User: The target is a chemotaxis phosphatase CheX-like domain-containing protein.

Target sequence: MISEEAQSSFAHIFKSAVTTNFCDYYNAMCEIDVIDDHKEITETEFSVLTITSTSFRFLTLLHFDTNESTIKYFANGSITDQEHENDNDAFLDQILEFCNLACGAMNRHLNDHYTYSGMSTPYVLTRPCLDFITDLNPGYIKHYRITINPSLILHATLCVCNFGNVDFSIDKSKADEITGELQML

Starting binder: MPRPLSEVEREIAAAPSEAALVRILARFAKENHPGFPYVRKRVFSLRTGRKVWRDVPVDDVPDDGLAVVR

Folding the sequences together gives this model.
């Protein structure tokens, strides 16, 4: 079982990490809304990053399309200087580095409560895989719409697979101050 | 709040690996949508000496993380 306080804490950690690492970096405003029906998520691909502790596996899915507006938004904030084989690899490295930063921030908050938490490297899956997320038997699942001014819309999914009871509470004032950590590769 | 490290290690080992979670999603999608379910992963290329993005067949997703390709 995942307590209501833990669910609220996961949601807050996620919203803070996305705001800081996807929006504040570009001086863009964002709104993050819970959506009821994952069928609204029409992006063709999504990334998966996991944070693993003794008590849960925390999956963060970021849904994206490789369209011009998305590429342009993330290209302006290049934080990797790696040489790439092609333009698609450059875009994937770019968008997924921002996912790594957001997940790093979430992992840091969870480490305050779960000493052995760790973060995976990203996988990219096609949209049909999302239809089977419930086969992971999650204790908590929420879908989000991320509206980034000036009109980029992304979607995300949080999926927590708990291995027992999960109960914790974060200091929400601290969560708002934390930025993502860069993973040096 | 010290727990014995061996107890912690056993609980982690009892959980599915990250690759196993990804494989569950990808396999069910492949069985129900025979089109293009893939797992794309950053892998190390021996030919170029660089990390690159490659489509990994659903059945070949490794349990233990990053693959190396030629």
């Amino acid at each position: 079982m995942i307590s209501e306080e833990a669910q609220s804490s996961f949601a807050h950690i996620f919203k803070s990490a996305v705001t800081t690492n996807f929006c504040d970096y570009y001086n863009a405003m964002c709104e993050i809304d819970v959506i009821d029906d994952h069928k609204e998520i029409t992006e063709t691909e999504f990334s998966v990053l996991t944070i693993t502790s003794t008590s849960f596996r925390f999956l963060t899915l970021l849904h994206f399309d490789t369209n011009e507006s998305t590429i342009k938004y993330f290209a302006n904030g290049s934080i990797t200087d790696q040489e790439h084989e092609n333009d698609n690899d450059a875009f994937l490295d770019q968008i997924l580095e921002f996912c790594n930063l957001a997940c790093g921030a979430m992992n840091r908050h969870l480490n305050d409560h779960y000493t052995y938490s760790g973060m995976s490297t990203p996988y990219v899956l096609t949209r049909p895989c999302l239809d089977f997320i419930t086969d992971l038997n999650p204790g908590y699942i929420k879908h989000y719409r991320i509206t980034i001014n000036p009109s980029l819309i992304l979607h995300a999914t949080l999926c927590v697979c708990n291995f027992g009871n999960v109960d914790f509470s974060i200091d929400k004032s601290k969560a708002d101050e934390i930025t993502g950590e860069l993973q040096m590769l | 709040m010290p727990r014995p490290l061996s107890e912690v290690e056993r609980e982690i080992a009892a959980a599915p690996s990250e690759a196993a979670l990804v494989r569950i999603l990808a396999r069910f999608a492949k069985e129900n949508h025979p089109g293009f379910p893939y797992v794309r992963k950053r892998v190390f290329s021996l030919r170029t000496g660089r990390k690159v993005w490659r489509d990994v067949p659903v059945d070949d997703v490794p349990d233990d993380g990053l693959a190396v390709v030629r």

Model: Every structure and binding outcome here comes from prediction, not measurement.

User: What happens when the first trial changes the binder's serine 17 to aspartate and lysine 41 to alanine?

Model: Ser17, in a loop, grazes target Arg57. Lys41, on the first strand, hydrogen-bonds to target Thr121 and the Pro122 backbone and rests against Tyr123. The modelled interaction gets weaker. No reliable pose emerges, so neither mutation can be singled out.

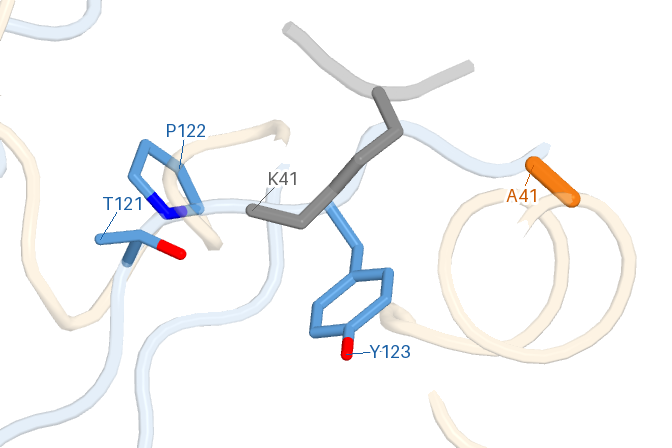
Lysine 41 to alanine is overlaid on the earlier pose near target Thr121, Pro122 and Tyr123, with the old side chain gray, the new orange and target residues blue. The close-ups each come from a single predicted structure, whose polar contacts are dashed; the text goes by what most predictions agree on, which may be fewer bonds.

User: What about binder arginine 3 to threonine?

Model: This loop arginine only brushes target Thr54. The mutation is predicted to be tolerated, without improving on the baseline. Threonine finds no lasting contact, suggesting the position contributes little.

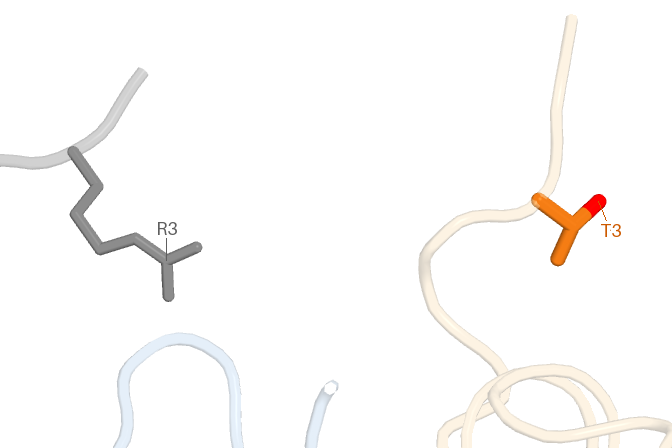
Arginine 3 to threonine is shown with the old binder overlaid on the new pose.

User: And phenylalanine 36 to serine?

Model: Phe36 sits in a binder loop, just reaching target Thr126. The variant scores below the baseline. Its placement is uncertain, and that marginal contact does not explain the drop.

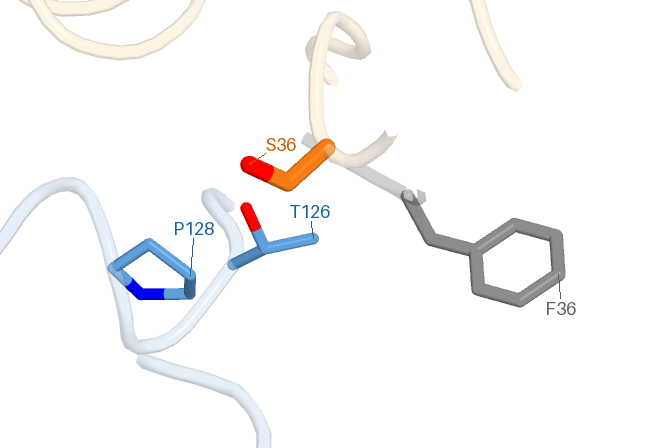
Phenylalanine 36 to serine appears beside target Thr126 and Pro128.

User: How do leucine 25 to methionine and arginine 54 to tyrosine fare together?

Model: Leu25, on the binder's second helix, nestles among target Leu125, Phe132, Ile133 and Leu136. Arg54, on its second strand, forms a salt bridge with target Glu85. This variant is predicted to bind more weakly and has no dependable pose. A poorer hydrophobic fit or the lost charge could be responsible.

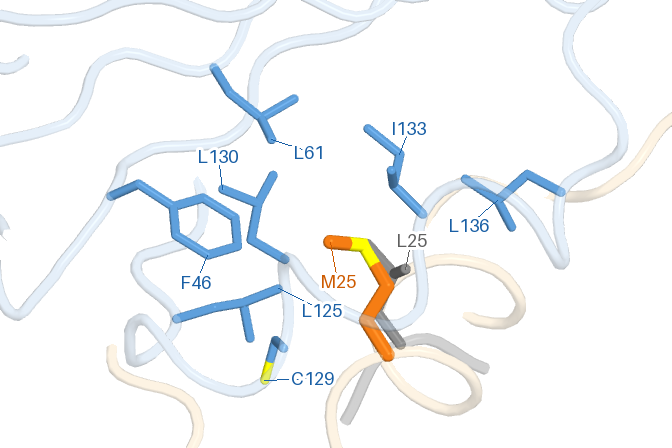
Leucine 25 to methionine is drawn among target residues including Leu125, Cys129, Ile133 and Leu136.

User: What about proline 16 to glutamate with valine 52 to asparagine?

Model: The binder's loop residue Pro16 hydrogen-bonds through its backbone to target Arg57, while Val52, on the second strand, leans on target Glu85. The pair scores below the baseline, with no trustworthy structure. Losing proline's rigidity or valine's preference for strands might matter.

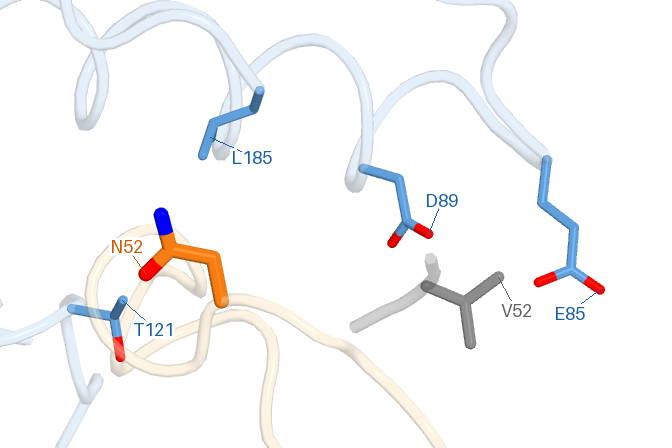
Valine 52 to asparagine is overlaid on the earlier pose near target Glu85 and Asp89.

User: And phenylalanine 28 to leucine with valine 52 to leucine?

Model: Phe28, on the binder's second helix, lies against target Phe132 and Asp135, and binder Val52 meets target Glu85. The modelled interaction weakens. Both replacements are still hydrophobic, so shape may matter, but the pose is too uncertain to say where.

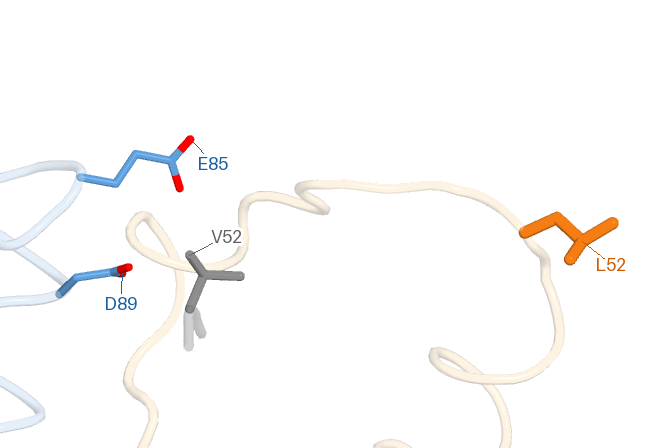
Valine 52 to leucine is overlaid on the earlier pose beside target Glu85 and Asp89.

User: What comes of glutamate 18 to glutamine plus leucine 25 to isoleucine?

Model: Both lie on the binder's second helix. Glu18 touches target Thr50 and Ser120 and hydrogen-bonds to Thr52, while Leu25 occupies the hydrophobic patch around target Ile133. The variant is predicted to bind more tightly and becomes the baseline.

Gln18 hydrogen-bonds to target Thr50 and Ser120 and the backbones of Val48 and Ser120, and also contacts Tyr123. Ile25 sits against target Cys129 and Ile133. Elsewhere, binder Ala13 gains contacts with target Arg57 and Phe163, while binder Arg54 loses its salt bridge. An amide can donate hydrogen bonds as well as accept them, which may suit this polar site, though the two mutations' effects cannot be separated.

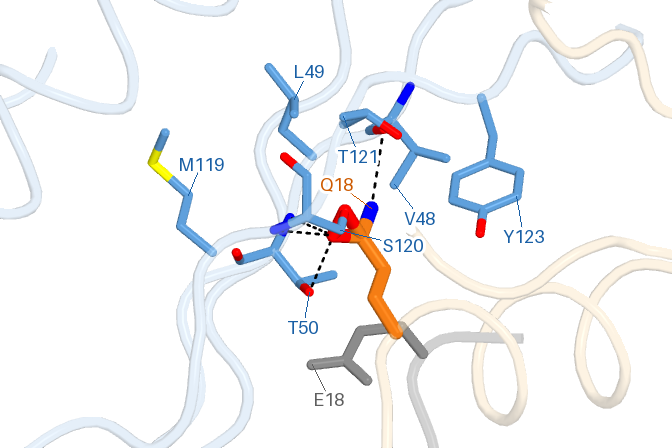
Glutamate 18 to glutamine is shown with target residues including Val48, Thr50, Ser120 and Tyr123.

User: How about leucine 21 to threonine and aspartate 63 to phenylalanine?

Model: Leu21, on the binder's second helix, contacts target Thr50, and its loop residue Asp63 skims target Tyr123. Together the mutations are predicted to be damaging. No convincing pose remains, but threonine's polarity and lower helix propensity are possible causes, as is an exposed phenylalanine.

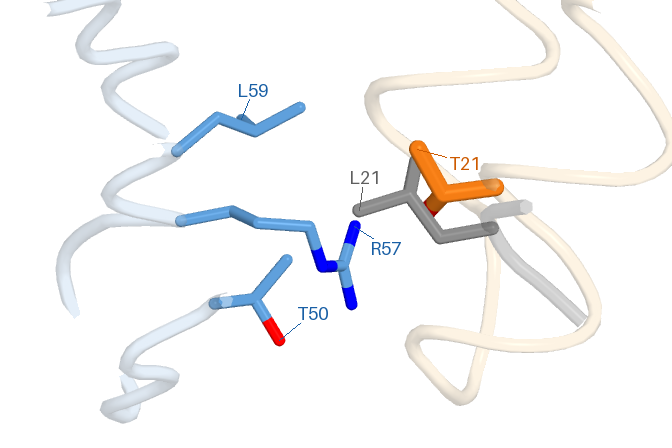
Leucine 21 to threonine appears near target Thr50, Arg57 and Leu59.

User: What does phenylalanine 28 to arginine do?

Model: In this baseline, binder Phe28 touches only target Phe132. The modelled interaction gets stronger, and the mutation is kept. Arg28 still lies along Phe132 and adds a salt bridge to target Asp135. Its long, charge-tipped chain probably suits this border between hydrophobic and acidic surface. Binder Pro16 also takes over from Ala13 in bonding to target Arg57.

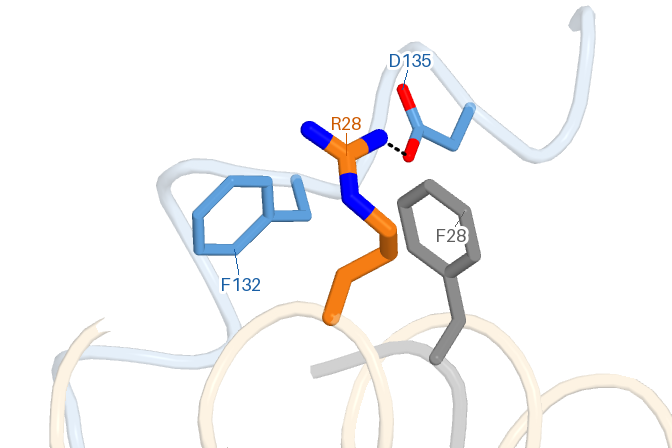
Phenylalanine 28 to arginine is drawn with target Phe132 and Asp135.

User: And alanine 26 to valine?

Model: Ala26, on the binder's second helix, hardly reaches target Cys129. The variant scores below the baseline. Val26 contacts target Leu125, but binder Ile25 loses that same contact and Gln18 loses its hydrogen bonds to target Thr50. The added bulk may nudge the helix out of place.

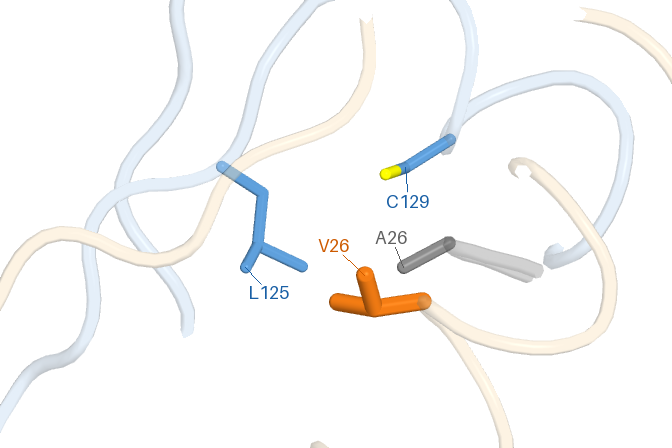
Alanine 26 to valine appears beside target Leu125 and Cys129.

User: What about isoleucine 25 to asparagine?

Model: Binder Ile25 is now surrounded by target Leu125, Cys129, Phe132, Ile133 and Leu136. The variant is predicted to bind far more weakly and cannot be placed reliably. Burying a polar amide in this hydrophobic patch is probably costly.

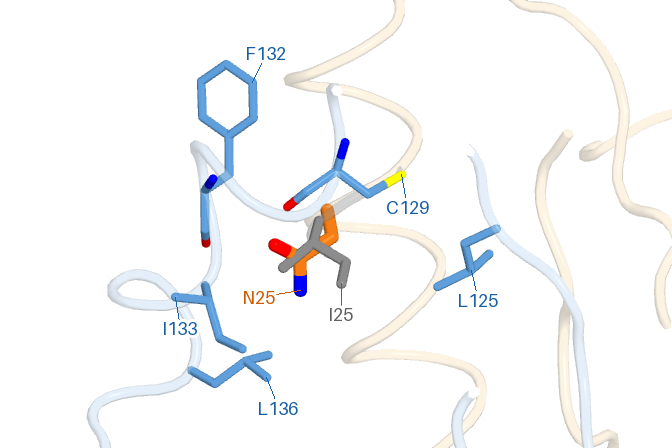
Isoleucine 25 to asparagine is shown among target Leu125, Cys129, Phe132, Ile133 and Leu136.

User: How does lysine 41 to alanine fare alone?

Model: Binder Lys41 still bonds to target Thr121 and Pro122 and touches Tyr123. The variant scores about level with the baseline, which stays. Ala41 keeps only the Tyr123 contact, so those hydrogen bonds seem dispensable here. The first trial's loss may therefore reflect binder Asp17, although the baseline differs.

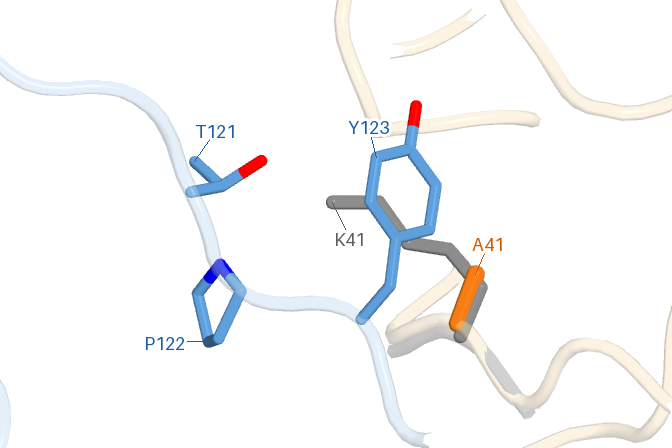
Lysine 41 to alanine is drawn beside target Thr121, Pro122 and Tyr123.

User: And glutamine 18 to histidine?

Model: Binder Gln18 hydrogen-bonds to target Thr50, Ser120 and the Thr121 backbone, and rests against Tyr123. The swap is predicted to be tolerated, with no clear gain, so glutamine stays. His18 bonds to the same partners and also touches target Val48 and Leu49. Its ring likely fills the same donor and acceptor role.

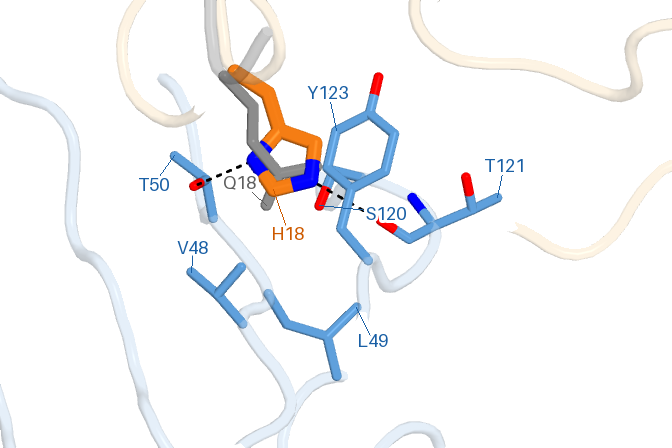
Glutamine 18 to histidine appears with target residues including Thr50, Ser120, Thr121 and Tyr123.

User: What happens with arginine 42 to proline?

Model: Arg42, on the binder's first strand, forms a salt bridge with target Asp93. The modelled interaction gets weaker. Pro42 merely grazes target Pro122, and binder Lys41, Trp53 and Asp64 lose hydrogen bonds to the target. Besides removing the charge, proline probably distorts the strand.

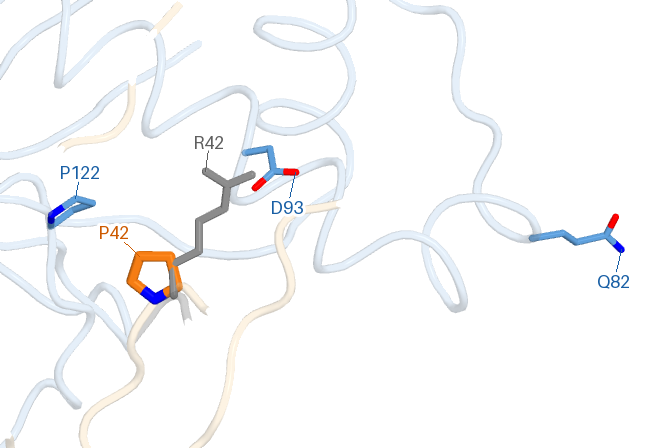
Arginine 42 to proline is shown near target Gln82, Asp93 and Pro122.

User: What about phenylalanine 36 to leucine?

Model: Binder Phe36 still only brushes target Thr126. Predicted binding is essentially unchanged, and the baseline stands. Leu36 makes no persistent contact, suggesting the aromatic ring is unnecessary.

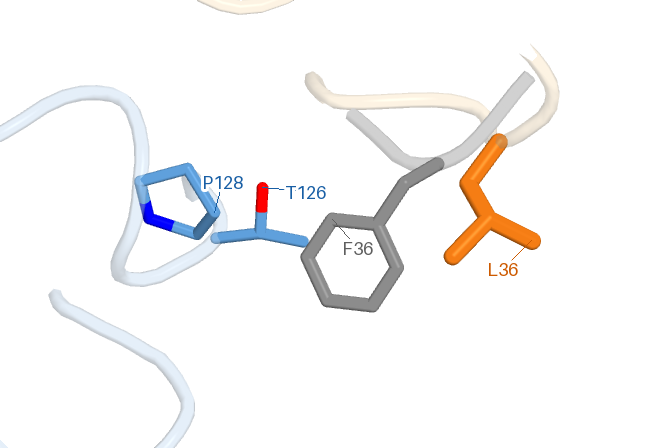
Phenylalanine 36 to leucine is drawn with target Thr126 and Pro128.

User: And phenylalanine 36 to glycine?

Model: This removes the same side chain at the edge of target Thr126. The mutation is predicted to be advantageous and is carried forward. Gly36 has no stable contact itself, but binder Pro37 and Tyr38 gain backbone hydrogen bonds to Thr126, while a few contacts elsewhere lapse. Since leucine is neutral and serine hurts, albeit on an earlier baseline, glycine's backbone freedom is a likelier cause than small size alone.

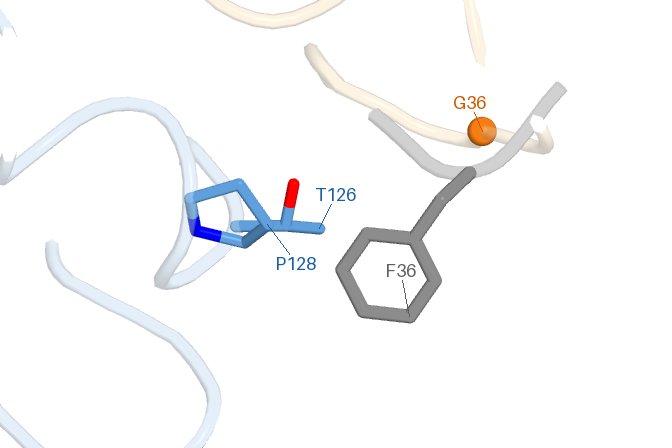
Phenylalanine 36 to glycine appears near target Thr126 and Pro128.

User: Which design is best overall?

Model: The one combining glutamate 18 to glutamine, leucine 25 to isoleucine, phenylalanine 28 to arginine and phenylalanine 36 to glycine. It has a confidently modelled interface and is predicted to bind far more tightly than the start.

Final binder: MPRPLSEVEREIAAAPSQAALVRIIARRAKENHPGGPYVRKRVFSLRTGRKVWRDVPVDDVPDDGLAVVR

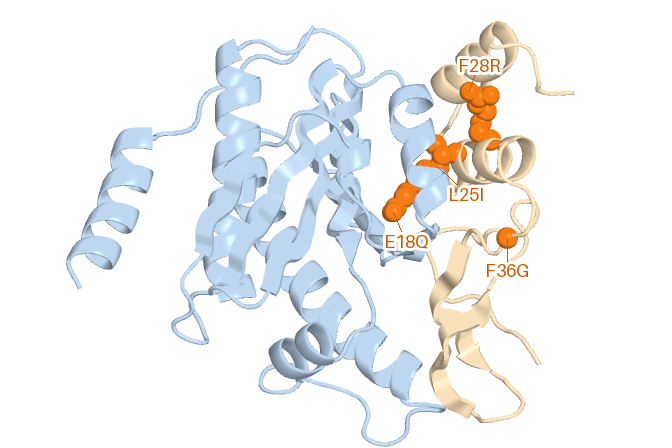
The final complex shows the target in pale blue and the binder in pale orange, with mutated side chains as orange spheres.

User: What does this target want from a binder?

Model: On the binder's second helix, the predictions favor hydrophobic isoleucine at 25 against target Leu125, Phe132, Ile133 and Leu136. They favor glutamine or histidine at 18 for target Thr50 and Ser120, and arginine at 28 to span target Phe132 and Asp135. Glycine at 36 appears to help the binder's backbone pair with target Thr126.

On the modelled binder strands, Arg40, Arg42 and Arg54 meet target Glu45, Asp93 and Glu85 respectively, and Trp53 lies against target Leu92, Leu96 and Val124, though no trial tests positions 40 or 53. The predictions argue against a polar residue at 25, added bulk at 26 and proline at 42.